User: What is the target, and where does the binder sit on it?

Target sequence: MMPPKTIGHEVKSLSNLIRRYLHESAKNTELEDLTAMQGWIIAYLYHRGNGQEIFQRDIEKKFDVRRSTVTGVLKLMEQKGLITREPVEHDARLKSLKLTPKAVSLHEMVMQKFEEVENKLRSGLTEEEIEAFFEIIDKIKGNITR

Starting binder sequence: RESRREAVREIVDALPEADWMLFFYGLGDEDTEFDRALSRLQERIEELAASGGDLSDEEVEELIAEVRDVADDAMARYLRRLARRRR

Here is the predicted structure of the unmutated complex.
């Protein structure tokens, strides 16, 4: 007789399968060569950089990371063609960080992969089944956080 | 009602990116501050979706920024943990 399934095992197994799928889909692409910090800086600039000027100090403060570490990461990103440092129009001594078209493309590719994974997970499920799944997950979370 | 639904949709679209970024990079696992903050945001979003009130474009942008701040804070905690390991 096969042992019964457990909720804990199935959740862990599903999470591991999803993570493996994402990492396999990034293999042999430029995404594979991005570090977590580089990827996060790209996302930060993508969502905030068009509405305001963003400087190296903003990254240092937001992530609480030493200046020398941020300097090194940004230098490598610049060498990879992911960012540029551009003078602010009113004060050329100030250099803001801007994403290159290459970095914008990479981030949009990442977002497309996330959307594709979600669509793949939903495949073969009705909207009612998906809503029931969310309700069940909420109950399970409630059991272990209350 | 339609305006409220559109505002909720924009905020909900920002949640999956932040969550997937943390998941993809192996961040946020066992980060209870992130989980609690995300749960509170999701509850607020669901309450807004159920209410009769509309959100301004500015209010929507502020909520989207809050979702992203929660994710950025998790990344900052992760980087601090890495720095402590090297000591």
């Amino acid at each position: 007789m096969m042992p019964p399934k457990t909720i804990g095992h199935e959740v862990k197994s599903l999470s591991n399968l999803i993570r493996r799928y994402l990492h396999e889909s990034a293999k042999n692409t430029e995404l594979e060569d991005l570090t977590a910090m580089q990827g996060w800086i790209i996302a930060y600039l993508y969502h905030r950089g068009n509405g305001q000027e963003i400087f190296q100090r903003d990254i240092e403060k937001k992530f609480d990371v030493r200046r020398s570490t941020v300097t090194g990461v940004l230098k490598l990103m610049e060498q990879k063609g992911l960012i540029t440092r551009e003078p602010v129009e009113h004060d050329a001594r100030l250099k803001s960080l801007k994403l290159t078209p290459k970095a914008v493309s990479l981030h949009e590719m990442v977002m497309q992969k996330f959307e594709e994974v979600e669509n793949k997970l939903r495949s073969g499920l009705t909207e009612e089944e998906i809503e029931a799944f969310f309700e069940i997950i909420d109950k399970i979370k409630g059991n272990i956080t209350r | 009602r339609e305006s409220r639904r559109e505002a909720v949709r924009e905020i909900v679209d920002a949640l999956p990116e932040a969550d997937w970024m943390l998941f993809f990079y192996g961040l946020g696992d066992e980060d209870t501050e992130f989980d609690r903050a995300l749960s509170r945001l999701q509850e607020r979003i669901e309450e807004l979706a159920a209410s009769g009130g509309d959100l301004s474009d500015e209010e929507v942008e502020e909520l989207i920024a809050e979702v992203r701040d929660v994710a950025d804070d998790a990344m900052a905690r992760y980087l601090r943990r890495l720095a402590r390991r090297r000591r």

Advisor: The target is a MarR family transcriptional regulator from Bacillota. Its mostly helical site combines hydrophobic patches, around Leu22, Trp40, Phe63 and Phe114, with polar residues such as His47, Arg48 and Lys62. The 87-residue minibinder meets it with its first and third helices. Every structure and binding effect here is computed, not measured. Each trial makes substitutions in the parent, the best binder so far.

User: The first trial pairs p.Phe24Trp with p.Leu79Asp. Phe24, in helix 1, touches target Leu22, His23, Ala26 and Phe114; Leu79, in helix 3, touches target Met37, Phe63 and Val65. What happens to binding?

Advisor: Decline, as predicted, so the parent stays. No reliable binding arrangement emerges. Aspartate may be costly among hydrophobic neighbours, or tryptophan too bulky.

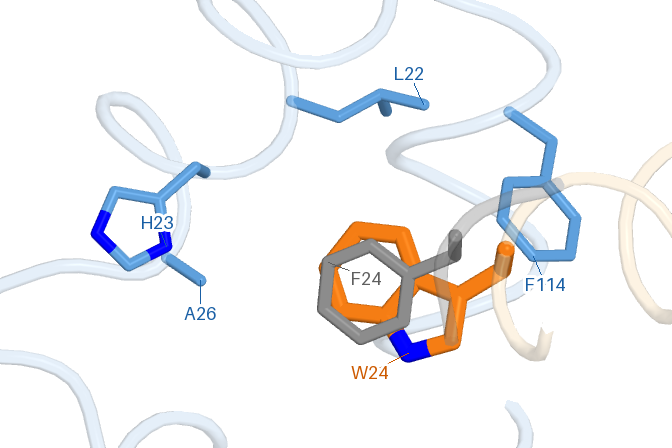
Binder p.Phe24Trp is shown near target Leu22, His23 and Phe114, with the old side chain gray, the new orange and target residues blue. In every panel, a dashed line is a polar contact in that particular model; the discussion ignores those that don't recur across predictions.

User: Binder Leu22 rests on target Trp40, and Tyr25 on target Ala36 and Gly39. Are p.Leu22Ala and p.Tyr25Trp, both in helix 1, worth keeping?

Advisor: Not especially; predicted binding barely changes, and the parent stays. Trp25 spreads onto target Leu34, Thr35 and Trp40, and binder Leu27 also meets that tryptophan. Ala22 only grazes it, and binder Asp73 loses its salt bridge to target Lys62. Gains and losses may cancel.

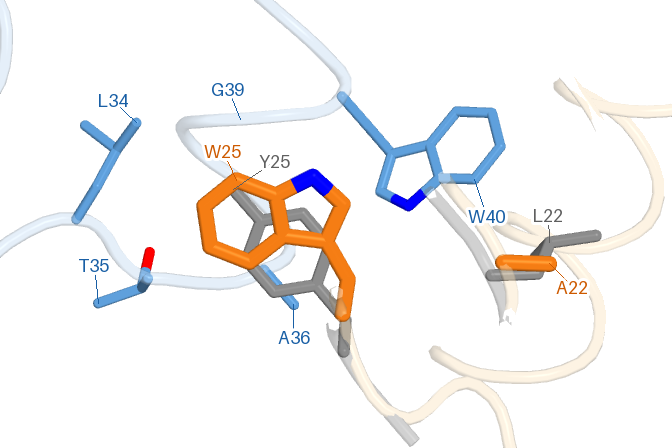
Binder p.Tyr25Trp and p.Leu22Ala appear with target Leu34, Ala36 and Trp40.

User: Phe23, in helix 1, lies against target Ile18, Arg19 and Leu22; Ala71, in helix 3, against target Trp40. Do p.Phe23Lys and p.Ala71Val make the binder stickier?

Advisor: No, it is predicted to be less sticky, and both are dropped. Its placement is uncertain, but lysine plausibly sacrifices hydrophobic packing and repels target Arg19.

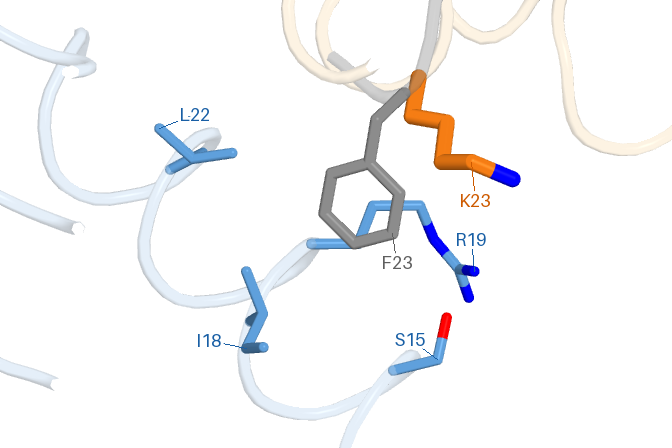
Binder p.Phe23Lys appears with target Ile18, Arg19 and Leu22.

User: Glu17, in helix 1, hydrogen-bonds to target His47 and His107. Asp72, in helix 3, pairs with target Arg48 and touches Trp40, Tyr44 and Lys62. Frankly, are p.Glu17Ala and p.Asp72Trp good or bad news?

Advisor: Bad news: predicted binding suffers, so neither stays. There is no dependable structure, though removing both acids presumably costs their polar bonds.

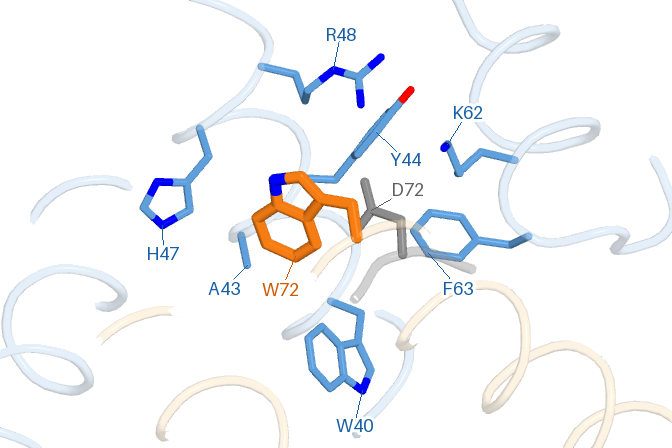
Binder p.Asp72Trp appears with target Trp40, Tyr44, Arg48 and Lys62.

User: In helix 3, Ala65 grazes target Arg48, and Met75 touches target Trp40 and Phe63. What is the impact of p.Ala65Gln with p.Met75Phe?

Advisor: Positive, by prediction, and this becomes the parent. Gln65 hydrogen-bonds to target Arg48, while Phe75 keeps methionine's partners and adds target Ala36 and Met37. Longer polar reach and a ring that fills the aromatic patch could each help.

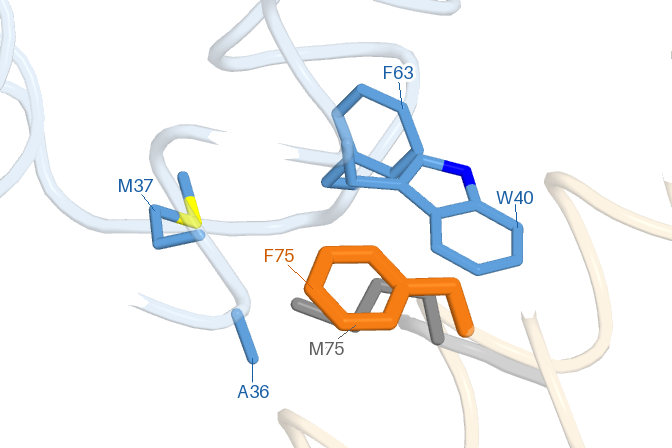
Binder p.Met75Phe appears with target Ala36, Met37, Trp40 and Phe63.

User: Next come p.Glu17Asp, p.Leu22Val, p.Leu27Met and p.Ala76Ile. Glu17 bonds to target His47 and His107. Binder Leu22 touches target Trp40, which Leu27 brushes from a loop, and Ala76 meets target Phe63 from helix 3. Your brief verdict?

Advisor: A large predicted decline; the parent stays. No convincing complex forms. Aspartate may fall short of the histidines, or isoleucine crowd target Phe63, but the effects cannot be separated.

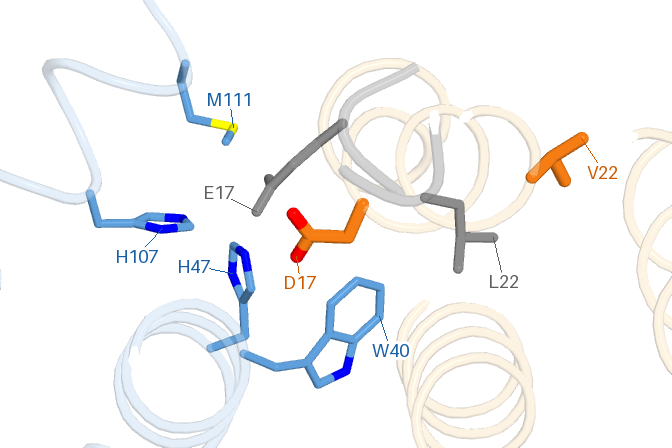
Binder p.Glu17Asp and p.Leu22Val are overlaid on the parent's pose near target Trp40, His47 and His107.

User: Phe24 touches target Leu22, His23 and Phe114, and Leu27 brushes target Trp40. In helix 3, Ile64 has no steady partner, and Arg68 hydrogen-bonds to target His47. Are p.Phe24Glu, p.Leu27Val, p.Ile64Arg and p.Arg68Phe worth adopting?

Advisor: Yes, predicted binding improves, making this the parent. Glu24 gains a salt bridge to target Lys113. Arg64 hydrogen-bonds to target His47, Phe68 leans on it, and binder Gln65 reaches its backbone. Val27 has no steady contact, while binder Trp20 adds target Glu118 and Leu121. The charge pairing and fuller grip on the histidine may both contribute.

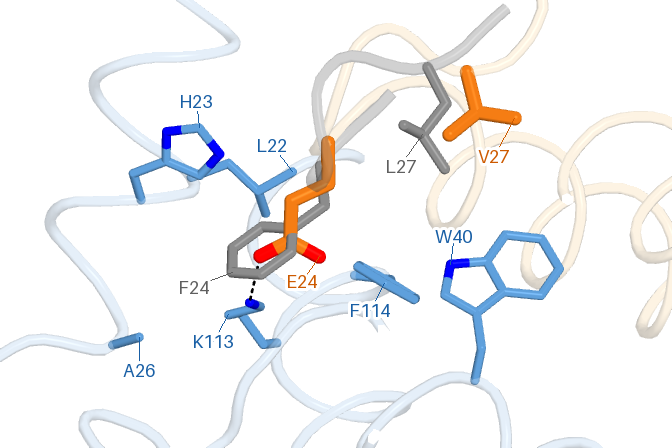
Binder p.Phe24Glu and p.Leu27Val appear with target Leu22, His23, Trp40 and Lys113.

User: With Arg64 and Phe68 both on target His47, do p.Arg64Thr and p.Phe68Arg make the binder stickier?

Advisor: No, far less sticky in the prediction, so both are discarded. The placement is unresolved. Threonine is probably too short for the hydrogen bond, and restoring Arg68 apparently does not compensate.

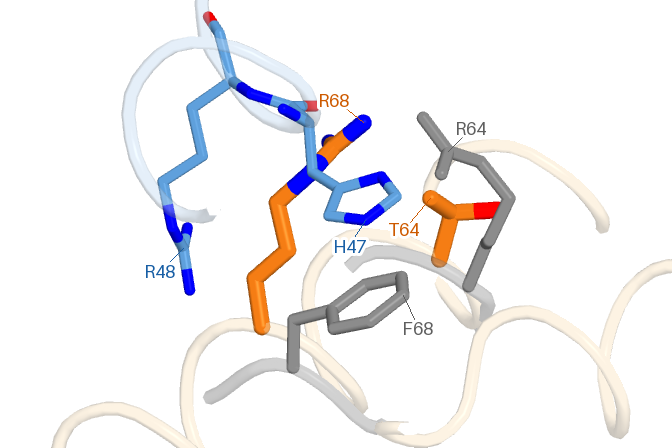
Binder p.Phe68Arg and p.Arg64Thr are overlaid on the parent's pose near target His47 and Arg48.

User: Phe23 touches target Ser15, Ile18 and Arg19; Asp73, in helix 3, pairs with target Lys62. Are p.Phe23Ala and p.Asp73Trp good or bad news?

Advisor: Bad news: computed binding suffers greatly, and the parent stays. New contacts cannot be assigned, but losing both a packing ring and a salt bridge could explain it.

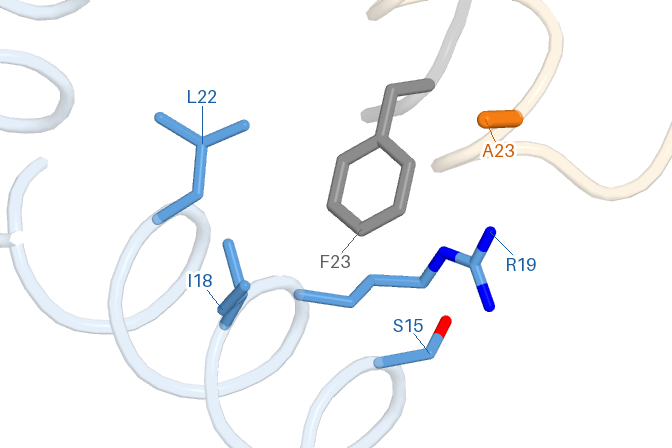
Binder p.Phe23Ala is overlaid on the parent's pose near target Ser15, Ile18 and Arg19.

User: Glu24 contacts target Leu22, His23 and Lys113; Phe75 contacts target Met37, Trp40 and Phe63. How would you describe the impact of p.Glu24Asp with p.Phe75Leu?

Advisor: Strongly negative, by prediction; neither is kept. Asp24 retains the salt bridge and touches target Phe114, but loses target His23, backbone hydrogen bond included. Leu75 loses target Met37. The charges are unchanged, so reach and shape seem to matter.

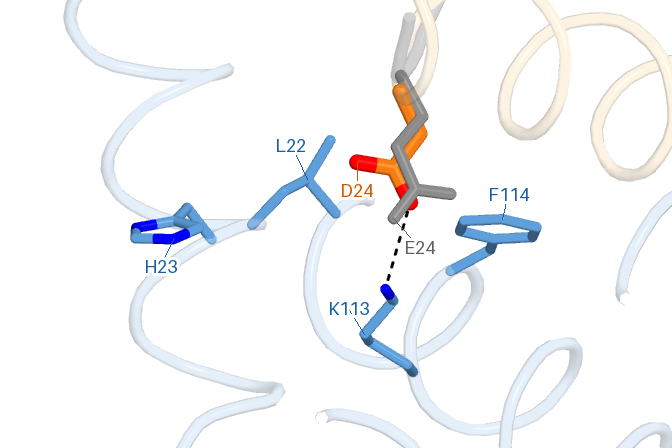
Binder p.Glu24Asp appears with target Leu22, His23, Lys113 and Phe114.

User: In helix 3, Asp69 forms salt bridges with target Arg48 and Lys62, and Arg80 with target Asp64. What effect do p.Asp69Ser and p.Arg80His have?

Advisor: None, or nearly so, in predicted binding; the parent stays. Ser69 hydrogen-bonds to target Lys62, His80 to target Asp64, and binder Trp20 to target Glu118. These bonds may offset the lost salt bridges.

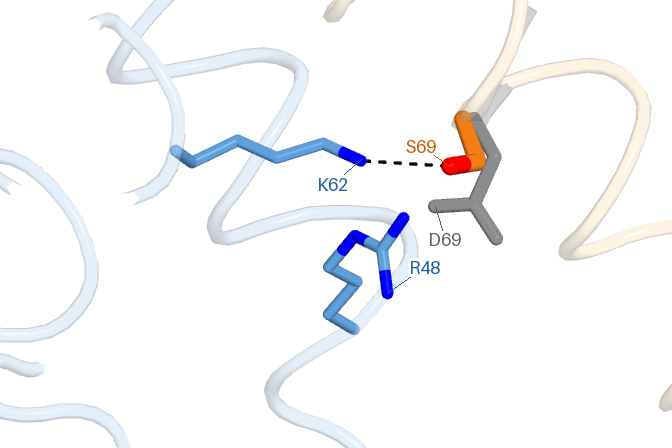
Binder p.Asp69Ser appears with target Arg48 and Lys62.

User: Trp20, in helix 1, nestles among target Ile18, Leu22, Phe114, Val117, Glu118 and Leu121. Glu24 pairs with target Lys113 and Arg80 with target Asp64; Glu47, in helix 2, has no steady partner. Are p.Trp20Glu, p.Glu24Tyr, p.Glu47Arg and p.Arg80Lys worth keeping?

Advisor: No, predicted binding declines. Glu20 touches only target Phe114, which Tyr24 also meets while giving up the salt bridge. Lys80 preserves its pairing, and Arg47 stays off the target. Stripping tryptophan from a hydrophobic patch is a likely contributor.

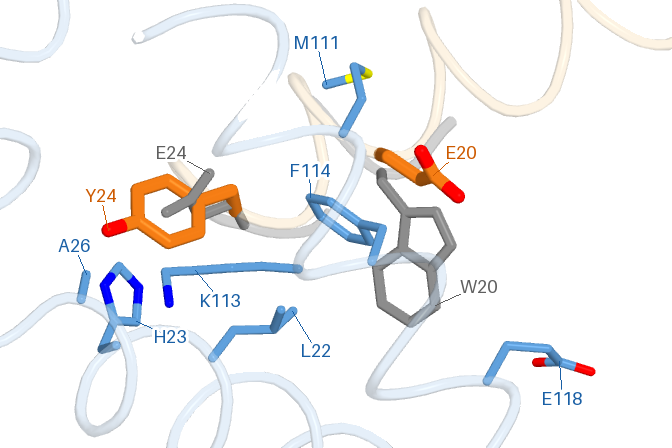
Binder p.Glu24Tyr and p.Trp20Glu appear with target Leu22, Lys113, Phe114 and Glu118.

User: Phe75 rests on target Met37, Trp40 and Phe63, while Leu79 now only skims target Met37, Phe63 and Val65. Do p.Phe75Gln and p.Leu79Val make the binder stickier?

Advisor: No, it is expected to be much less sticky, so the parent stays. No trustworthy arrangement emerges. Polar glutamine probably replaces the ring poorly, and valine offers less reach and suits helices less well.

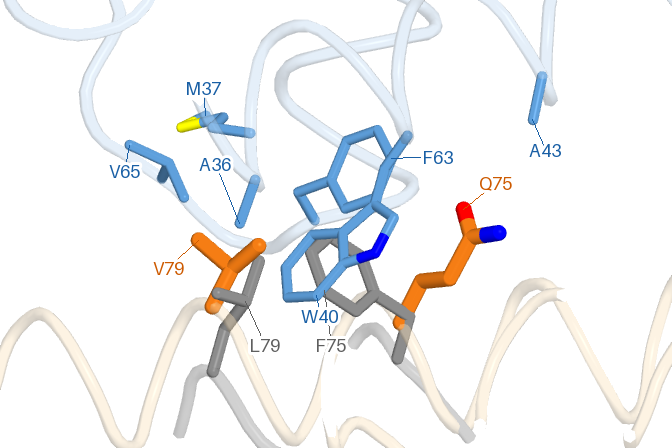
Binder p.Phe75Gln and p.Leu79Val appear with target Met37, Trp40, Phe63 and Val65.

User: Met21, in helix 1, touches target Trp40, Ala43 and Phe114; Asp72 pairs with target Arg48. Are p.Met21Ile and p.Asp72Gln good or bad news?

Advisor: Bad news: modelled binding falls sharply, and both are dropped. The geometry is uncertain. Branched isoleucine may not fit where flexible methionine does, and neutral glutamine cannot form a salt bridge.

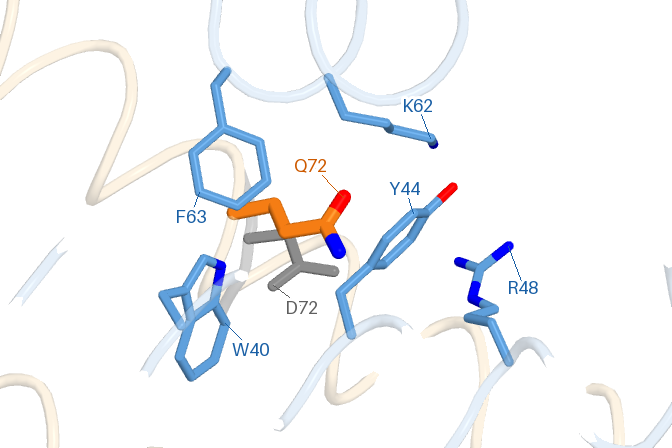
Binder p.Asp72Gln appears with target Arg48, Lys62 and Phe63.

User: Glu24 pairs with target Lys113, and Phe68 leans on target His47. What is the impact of p.Glu24Tyr with p.Phe68Arg?

Advisor: Negative, by prediction; the parent stays. Tyr24 trades the salt bridge for contact with target Phe114. Arg68 hydrogen-bonds to target His47, but binder Arg64 and Gln65 lose their bonds to that residue. Either exchange may cost more than it returns.

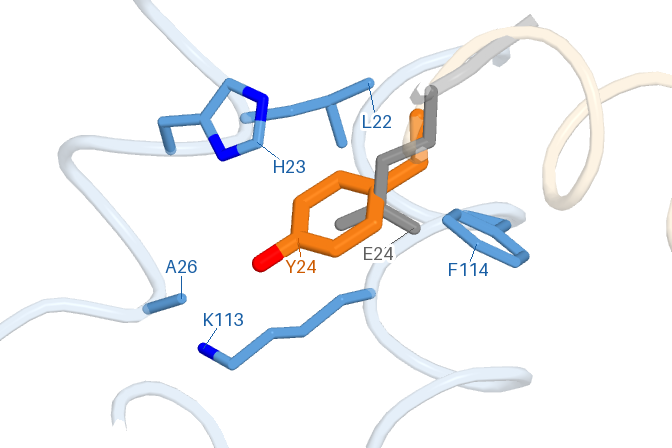
Binder p.Glu24Tyr appears with target Leu22, His23, Lys113 and Phe114.

User: Binder Leu22 touches target Trp40, and Arg80 pairs with target Asp64. Your verdict on p.Leu22Ala with p.Arg80Lys?

Advisor: Improvement, as computed, and this becomes the parent. Ala22 only grazes target Trp40, Lys80 lies against target Asp64 while keeping the salt bridge, and binder Trp20 gains a hydrogen bond to target Glu118. These modest shifts do not clearly explain the gain, and each substitution appears earlier in a combination that brings none.

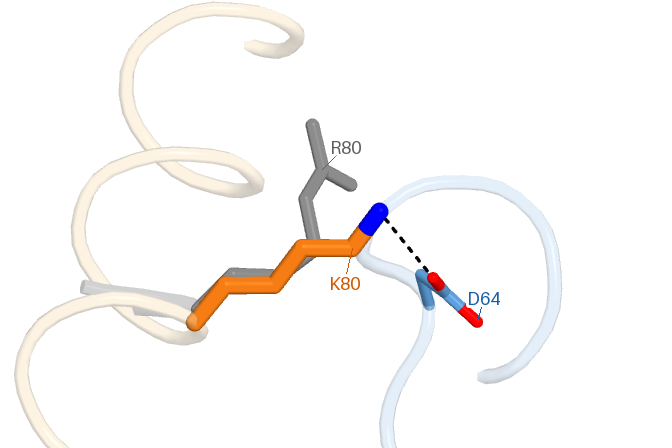
Binder p.Arg80Lys appears with target Asp64.

User: Asp73 pairs with target Lys62, and Phe75 covers target Met37, Trp40 and Phe63. Are p.Asp73Asn and p.Phe75Lys worth adopting?

Advisor: No, predicted binding declines steeply, with no reliable placement. Together they probably remove a salt bridge and push a charge into a hydrophobic patch.

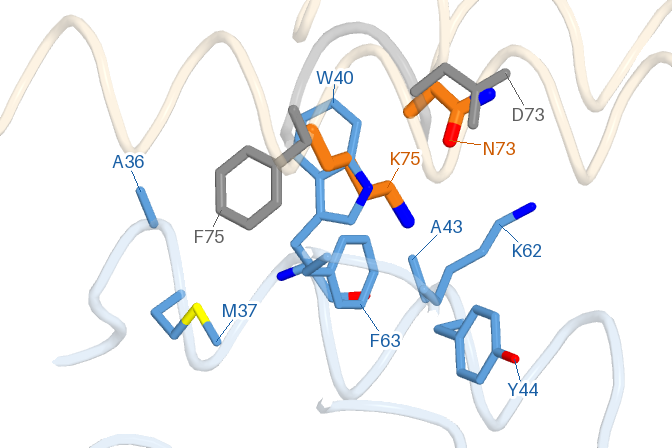
Binder p.Phe75Lys and p.Asp73Asn are overlaid on the parent's pose near target Met37, Trp40, Lys62 and Phe63.

User: Which design comes out best overall?

Advisor: The current parent, predicted to bind far better than the start. It carries p.Leu22Ala, p.Phe24Glu, p.Leu27Val, p.Ile64Arg, p.Ala65Gln, p.Arg68Phe, p.Met75Phe and p.Arg80Lys.

Final sequence: RESRREAVREIVDALPEADWMAFEYGVGDEDTEFDRALSRLQERIEELAASGGDLSDEEVEELRQEVFDVADDAFARYLKRLARRRR

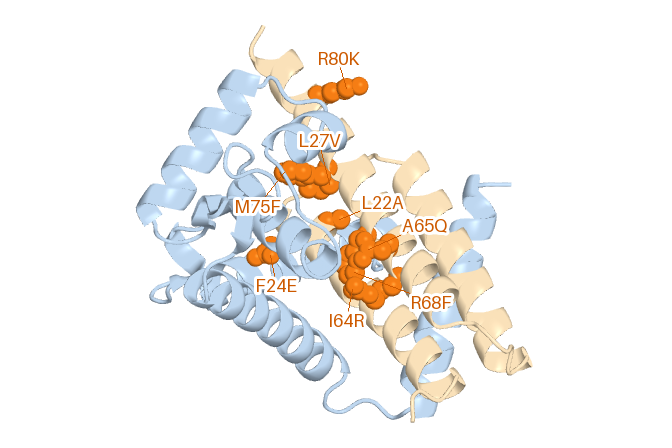
The whole final complex shows the target pale blue and the binder pale orange, with side chains that differ from the start as orange spheres.

User: What does this target want from a binder?

Advisor: Substitutions always come in groups here, so individual preferences are inferences. In helix 1, the predictions favor large hydrophobic side chains: Trp20 and Phe23 against target Ile18 and Leu22, and Met21 against target Trp40 and Phe114. They also favor long acids, with Glu17 reaching target His47 and His107, and Glu24 reaching target Lys113.

In helix 3, they favor aromatic Phe75 on target Met37, Trp40 and Phe63. Hydrogen-bonding Arg64 and Gln65 join the Phe68 ring around target His47, while acidic Asp72 and Asp73 face target Arg48 and Lys62. Binder positions 22, 25, 69 and 80 look more tolerant, with Lys80 suiting target Asp64.

The predictions argue against shortening the binder's glutamates at 17 and 24, neutralizing its acids at 72 and 73, or putting small, polar or charged side chains in place of its rings at 20, 23 and 75.